The target is the DUF1492 domain-containing protein from Candidatus Pseudoruminococcus.

Target sequence: MTAKEYLMRIRNLDGFINAKIKEKSELEKQMTCLKSVQFGEKVKTSCSDNAQKTIDKIIDMRNEIDEEIDKLVDLKREVREKINRLSDNRFKSVLIDYYINGMTFDEIAEDIKYSRIHTIRIYGNALDVFEKMILNDIE

Starting nanobody, numbered sequentially along the chain: QVQLQESGGGLVEAGGSLRLSCLGSGLAPFLLSSGWFRQAPGKEREFVASIKFFGGGTNYADSVKGRFTISRDNAKNTVYLQMSSLKPEDTAVYYCAGKGFLGRIVWGQGTQVTVSS

Modelled complex:
């Protein structure tokens, strides 16, 4: 596995994080409905019996999702910290913008005031230096 | 969160072979290296073998070179230790380990290997 392949997996984590945030939001909606039942309000047909036991289970599921999100965010932070150890500021900026911030090469080129072609050249050089740094660190 | 589970341990006669497996789950695909360590009763845990995920480079303790082979199946998130020409001094609990960017080591629960003479 190359450093490019590894970093692309990091870039793709945003989809997983967004899916987990949506799952958490749905559980919070369910809990709000069930708390209305627990406080003695008239039961809607979408709110079921055993509200307290169900609320406790939903709280556990929400906490598990939060832990998963936190670990994915922590992984991205670890990779950002490693990229920031590069000495060339252009290499740092391009790798962070592309892999961590999810920007396109057109967006990066606009931000750093270079052509798209020159930005891709910087990116290629940055990957080579990053891969060498990682291989030296894990030896 | 990375979870590692060893399997394949057991009792084997001297000169025999075993293959240990370490199944990774959760964030195990994001590890930079994995390895095997072992601990005999009354002794400190010692390094056995490691494999880097980038480039696939391997390293072995001198006591197991030529007898043990570490490998990885990336599709299965599984690391293997093929042990051959086993000796009674190889008797230990074998632990799978994984290492990420910040150097934090994650351990499995261990699998017993016993080599009878």
């Amino acid at each position: 596995m190359t450093a490019k392949e590894y970093l692309m997996r990091i870039r793709n984590l945003d989809g997983f994080i967004n899916a987990k945030i949506k799952e958490k939001s749905e559980l919070e909606k369910q809990m709000t409905c069930l708390k209305s039942v627990q406080f003695g309000e008239k039961v809607k047909t979408s709110c079921s019996d055993n509200a307290q036991k169900t609320i406790d289970k939903i709280i556990d599921m929400r906490n598990e999702i939060d832990e998963e999100i936190d670990k994915l965010v922590d992984l991205k932070r670890e990779v950002r910290e490693k990229i920031n150890r590069l000495s060339d500021n252009r290499f740092k900026s391009v790798l962070i913008d592309y892999y961590i911030n999810g920007m396109t090469f057109d967006e990066i080129a606009e931000d750093i005031k270079y052509s798209r072609i020159h930005t891709i050249r910087i990116y290629g050089n940055a990957l080579d230096v990053f891969e060498k740094m990682i291989l030296n660190d894990i030896e | 969160q990375v979870q590692l589970q060893e399997s394949g341990g057991g009792l084997v006669e001297a000169g025999g072979s075993l293959r240990l497996s370490c199944l990774g789950s959760g964030l195990a695909p994001f590890l930079l290296s994995s390895g095997w360590f072992r601990q005999a009763p009354g002794k400190e845990r010692e390094f056995v073998a490691s494999i880097k995920f980038f480039g696939g480079g391997t390293n072995y303790a001198d006591s197991v070179k030529g007898r043990f082979t570490i490998s990885r199946d990336n599709a299965k998130n599984t690391v293997y230790l093929q042990m051959s020409s086993l000796k009674p001094e190889d008797t230990a609990v074998y632990y799978c380990a994984g290492k990420g960017f910040l150097g934090r080591i994650v351990w499995g629960q261990g699998t017993q290997v016993t080599v009878s003479s």

All structures and binding effects described here are computed, not measured.

## Variant 1: K52→R + F53→W + R104→S

The starting binder has no reliable pose, so K52 and F53 in CDR2 and R104 in CDR3 have no assignable partners. With these substitutions, it ends up binding worse in the prediction. The pose remains uncertain, offering no explanation, and the start stays the working design.

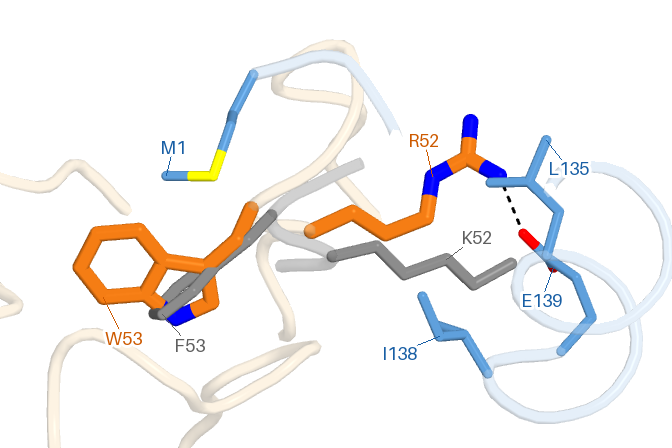
K52→R and F53→W near target M1, L135, I138 and E139, with old side chains gray, new ones orange and target residues blue. Each close-up shows one of several predicted models, with close polar atoms joined by dashes; some don't hold up in repeat predictions, and the text doesn't count them.

## Variant 2: F101→Y

This adds a hydroxyl to a CDR3 ring whose contacts are likewise unknown. It would seem that F101→Y leaves predicted affinity lower. There is still no trustworthy pose to show why, and F101 stays.

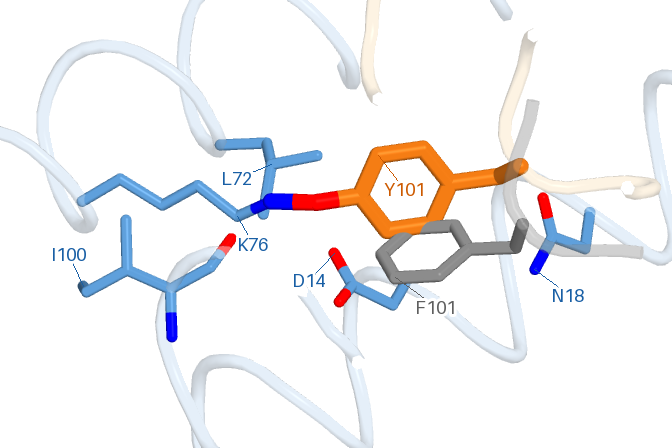
F101→Y near target D14, N18, L72, K76 and I100, with the old binder overlaid on the new pose.

## Variant 3: P29→G + F30→W + F54→L

These substitutions replace P29 and F30 in CDR1 and F54 in CDR2, none with established contacts. The prediction: a better binder, and the new working design.

A defined pose emerges. The backbones of binder G29 and W30 hydrogen-bond to target R9 and Y6 respectively, and W30 lies against target Y6, R9, I10, L13 and L75. Binder L54 meets target T2, A3, I134 and L135. Glycine may free the loop to seat the broad indole on a largely nonpolar helical surface, though no single substitution can be credited.

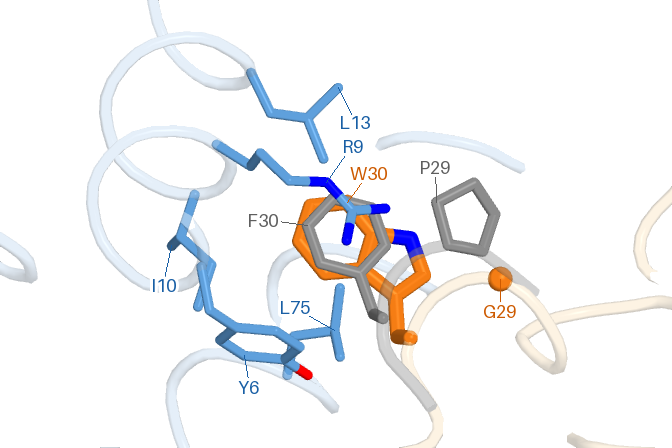
F30→W and P29→G with target Y6, R9, I10, L13 and L75.

## Variant 4: K52→Y

Binder K52 rests against target I138 and E139, forming a salt bridge with the latter. Relative to the working design, K52→Y makes the modelled interaction far weaker. The pose becomes unreliable. A rigid, neutral ring probably suits this acidic end of the target less than a flexible, positive chain, and K52 is kept.

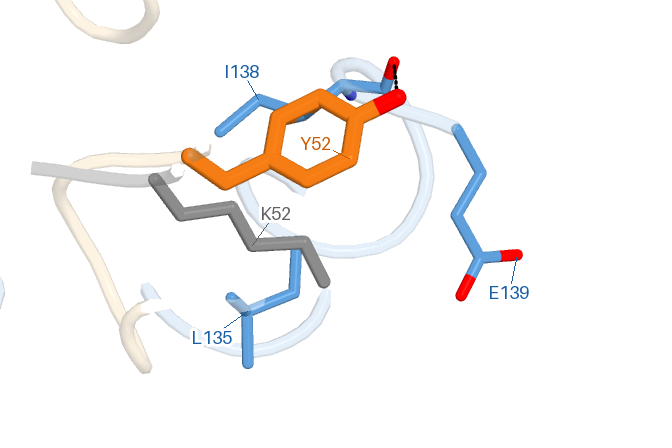
K52→Y beside target L135, I138 and E139.

## Variant 5: L32→V + G100→S

Binder L32 in CDR1 contacts target Y6 and I138, while G100 in CDR3 has no consistent partner. The pair is likely an improvement in predicted binding, and both are carried forward.

Binder V32 retains target I138, and S100 only grazes target E78. Elsewhere, binder L54 trades target I134 for I138, binder L102 gains target K82, and binder K99 loses its packing on target I138. The shorter valine may let neighboring loops settle, but its effect cannot be separated from serine's.

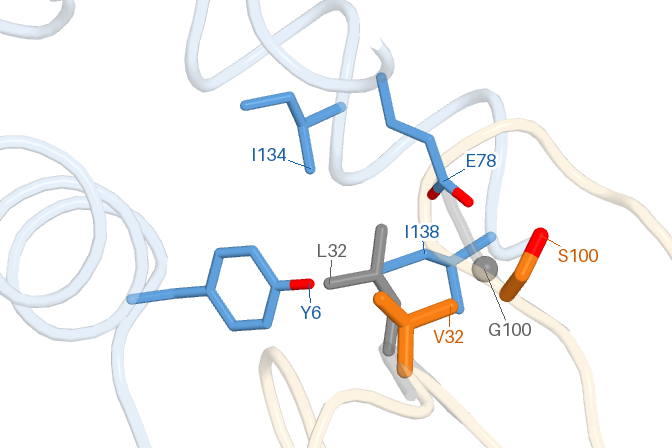
L32→V and G100→S with target Y6, E78, I134 and I138.

## Variant 6: V32→M

Binder V32 sits against target I138. With V32→M, the binder is expected to end up binding far worse.

Methionine reaches target I134 as well as I138, and binder F101 picks up target E78. However, binder K52 loses its salt bridge to target E139, binder F53 its backbone hydrogen bond to target M1, and binder L102 its contact with target K82. The long, unbranched chain seems to gain local contact by unsettling other loops. V32 stays.

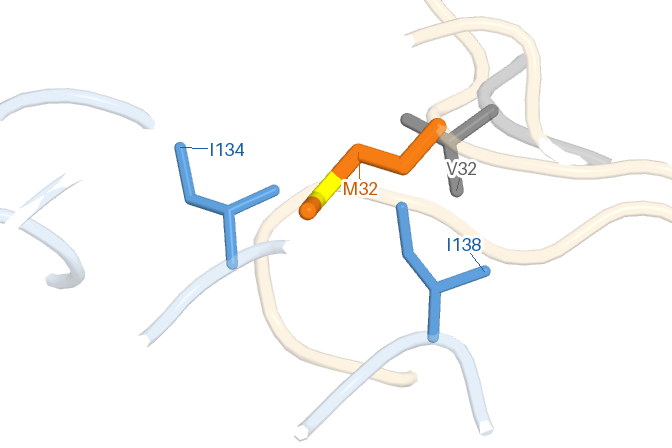
V32→M beside target I134 and I138.

## Variant 7: L102→R

Binder L102 in CDR3 lies against target E78, E81 and K82. It would seem that L102→R leaves computed affinity far lower, so leucine is retained. No dependable pose remains. Although the glutamates might appear to invite a positive charge, leucine probably uses the nonpolar stems of these side chains, a fit that arginine may not reproduce.

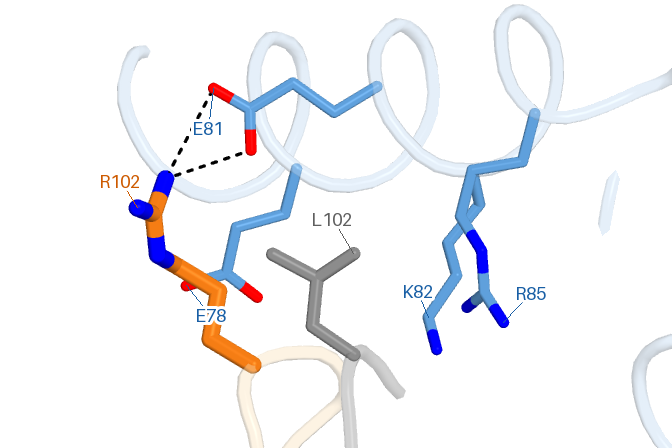
L102→R beside target E78, E81, K82 and R85.

## Variant 8: L27→N + G55→S + K99→M

Binder L27 in CDR1 contacts target K71 and L75, G55 in CDR2 shares a backbone hydrogen bond with target M1, and K99 in CDR3 brushes target D137 and I138. The forecast: a far worse binder, leaving the working design unchanged. The pose is no longer credible. Lost nonpolar packing at binder position 27 is plausible, but any of the substitutions could be responsible.

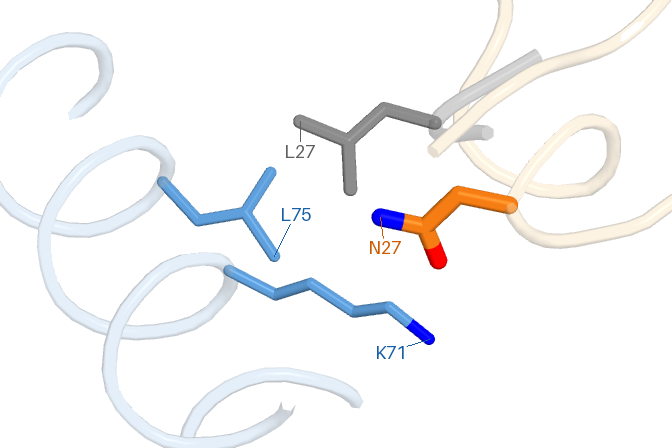
L27→N beside target K71 and L75.

## Variant 9: F101→L

Binder F101 nestles among target Y6, V79, K82, F130 and I134, and its backbone hydrogen-bonds to K82. Relative to the working design, F101→L makes the predicted interaction stronger, and it is adopted.

Leucine keeps the hydrogen bond and the packing, except against target F130. Binder L54 meanwhile gains target T2 and loses target I138. A smaller aliphatic group may fit between the target's helices with less crowding than a ring.

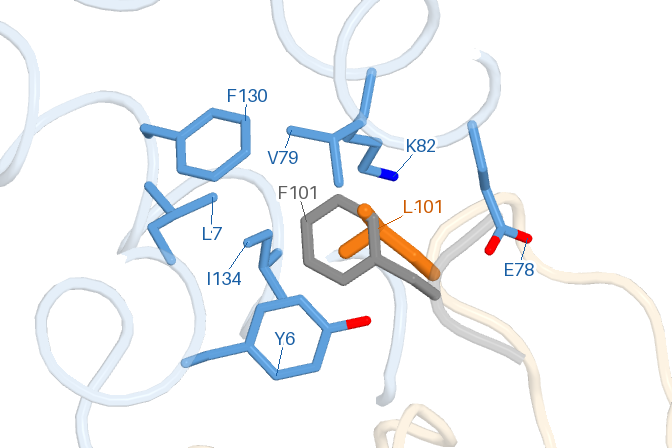
F101→L with target Y6, L7, E78, V79, K82, F130 and I134.

## Variant 10: K52→R

Binder K52 touches target I138 and pairs with target E139. K52→R is likely a wash for predicted binding, so lysine stays. Arginine keeps the I138 contact but exchanges the salt bridge for a hydrogen bond to the backbone of target L135. Either long, basic side chain apparently serves, without needing that particular salt bridge.

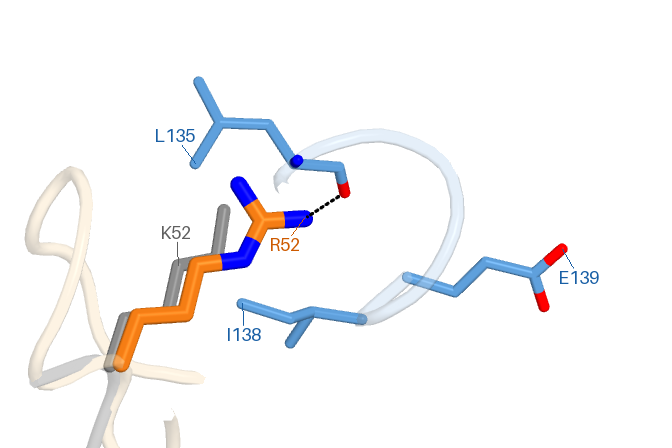
K52→R beside target L135, I138 and E139.

## Variant 11: G55→T + L102→F

Binder G55 hydrogen-bonds to target M1, backbone to backbone, and binder L102 covers target E78, E81 and K82. As for this pair, the modelled binder ends up binding far worse, and neither substitution is kept. The pose turns uncertain. Branched threonine could strain CDR2, or the ring could fit leucine's site poorly; this variant cannot distinguish them.

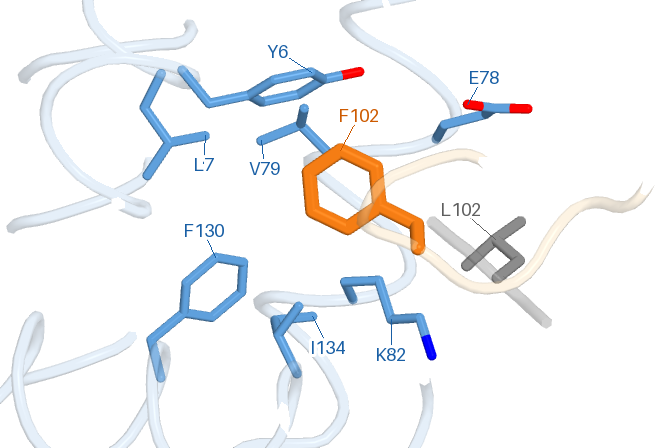
L102→F with target Y6, L7, E78, V79, K82, F130 and I134.

## Variant 12: L27→R + F53→D + L101→G

Binder L27 now touches target K71 and D74, and binder F53 has a backbone hydrogen bond to target M1. Binder L101 occupies the patch around target Y6, V79, K82 and I134. It would seem that these substitutions leave predicted affinity far lower, and they are dropped. No convincing pose survives. Glycine would leave that patch unfilled, though the new charges may also contribute.

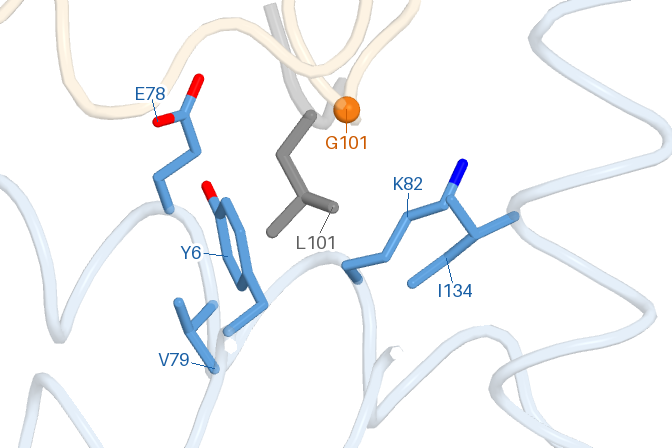
L101→G with target Y6, E78, V79, K82 and I134, the variant overlaid on the earlier design's pose.

## Variant 13: F53→A

Binder F53 engages the target only through its backbone hydrogen bond to M1. The computed outcome: a better binder, which becomes the working design.

Alanine preserves that bond. Binder V32 gains target I134, binder S33 gains target I138, and binder L54 shifts from target T2 to M1. Removing a ring that made no target contact may let CDR1 and CDR2 sit closer.

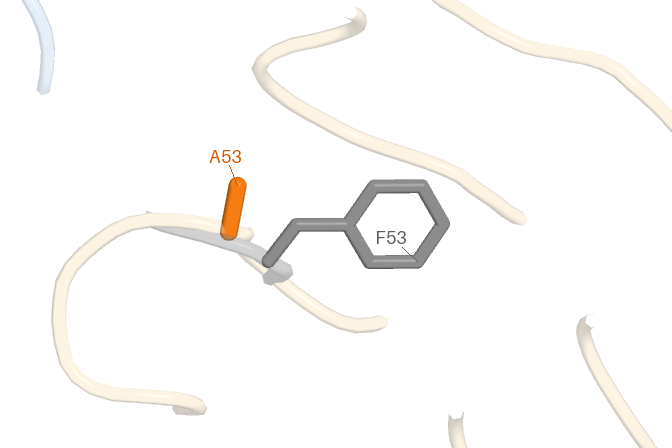
F53→A, with no target residue close enough to be drawn.

## Variant 14: G55→N

Binder G55 also bonds to the backbone of target M1. Relative to the working design, G55→N makes the expected interaction about as strong as before, so glycine stays. Asparagine loses the hydrogen bond but touches target L135, which may compensate. It also readily adopts backbone shapes typical of glycine, which could explain the tolerance.

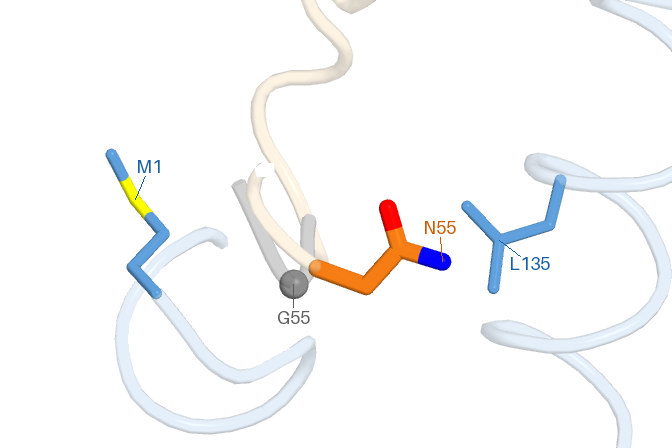
G55→N beside target M1 and L135.

## Variant 15: K52→M + L102→Y

Binder K52 now contacts only target I138, while binder L102 remains against target E78, E81 and K82. The pair is likely a major setback for predicted binding and is not kept. The pose cannot be trusted. Losing the charge at binder position 52 and adding bulk at 102 are both plausible causes, consistent with earlier variants but not isolated here.

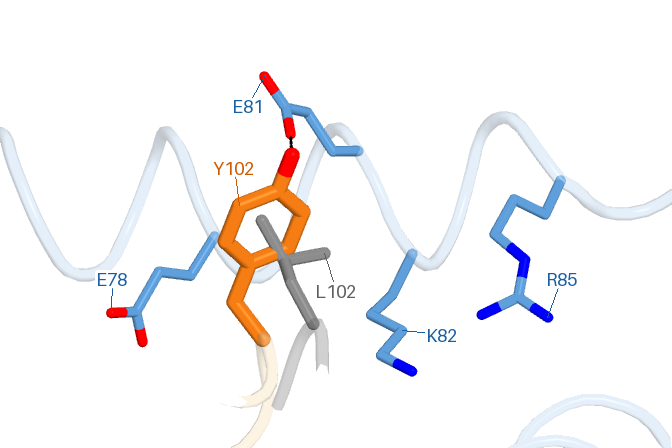
L102→Y beside target E78, E81, K82 and R85.

## The resulting design

Variant 13 is the best overall, carrying P29→G + F30→W + L32→V + F53→A + F54→L + G100→S + F101→L. It is predicted to bind far better than the start, with a confidently modelled interface.

Final sequence: QVQLQESGGGLVEAGGSLRLSCLGSGLAGWLVSSGWFRQAPGKEREFVASIKALGGGTNYADSVKGRFTISRDNAKNTVYLQMSSLKPEDTAVYYCAGKSLLGRIVWGQGTQVTVSS

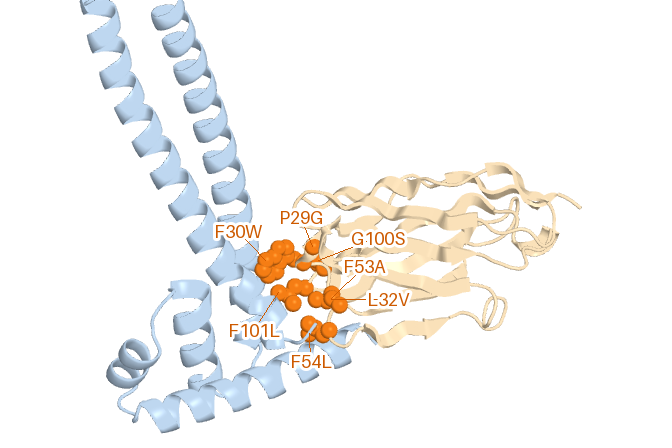
The whole final complex, with the target pale blue, the binder pale orange and side chains that differ from the start as orange spheres.

## What the target wants

The predictions favor nonpolar packing on the target's helices, supported by backbone hydrogen bonds. In CDR1, binder W30 supplies a broad ring against target Y6, R9, I10 and L75, with the backbones of binder G29 and W30 bonding to target R9 and Y6. Binder L27 touches target K71, and compact V32 meets target Y6, I134 and I138.

In CDR2, they favor lysine or arginine at 52 beside target I138, a small residue at 53, and glycine or asparagine at 55. Binder A53 and G55 hold the backbone of target M1, while binder L54 covers target M1, A3, Y6, E131 and I134.

In CDR3, they favor leucine at 101, against target V79, K82 and I134, and at 102, against target E78, E81 and K82. Binder K99 adds a hydrogen bond to the backbone of target I138.

The clearest choices to avoid, each computed to be very costly on its own, are binder M32, Y52 and R102. Rings at binder position 102, polar residues at 27 and glycine at 101 are also suspect, though seen only in combinations.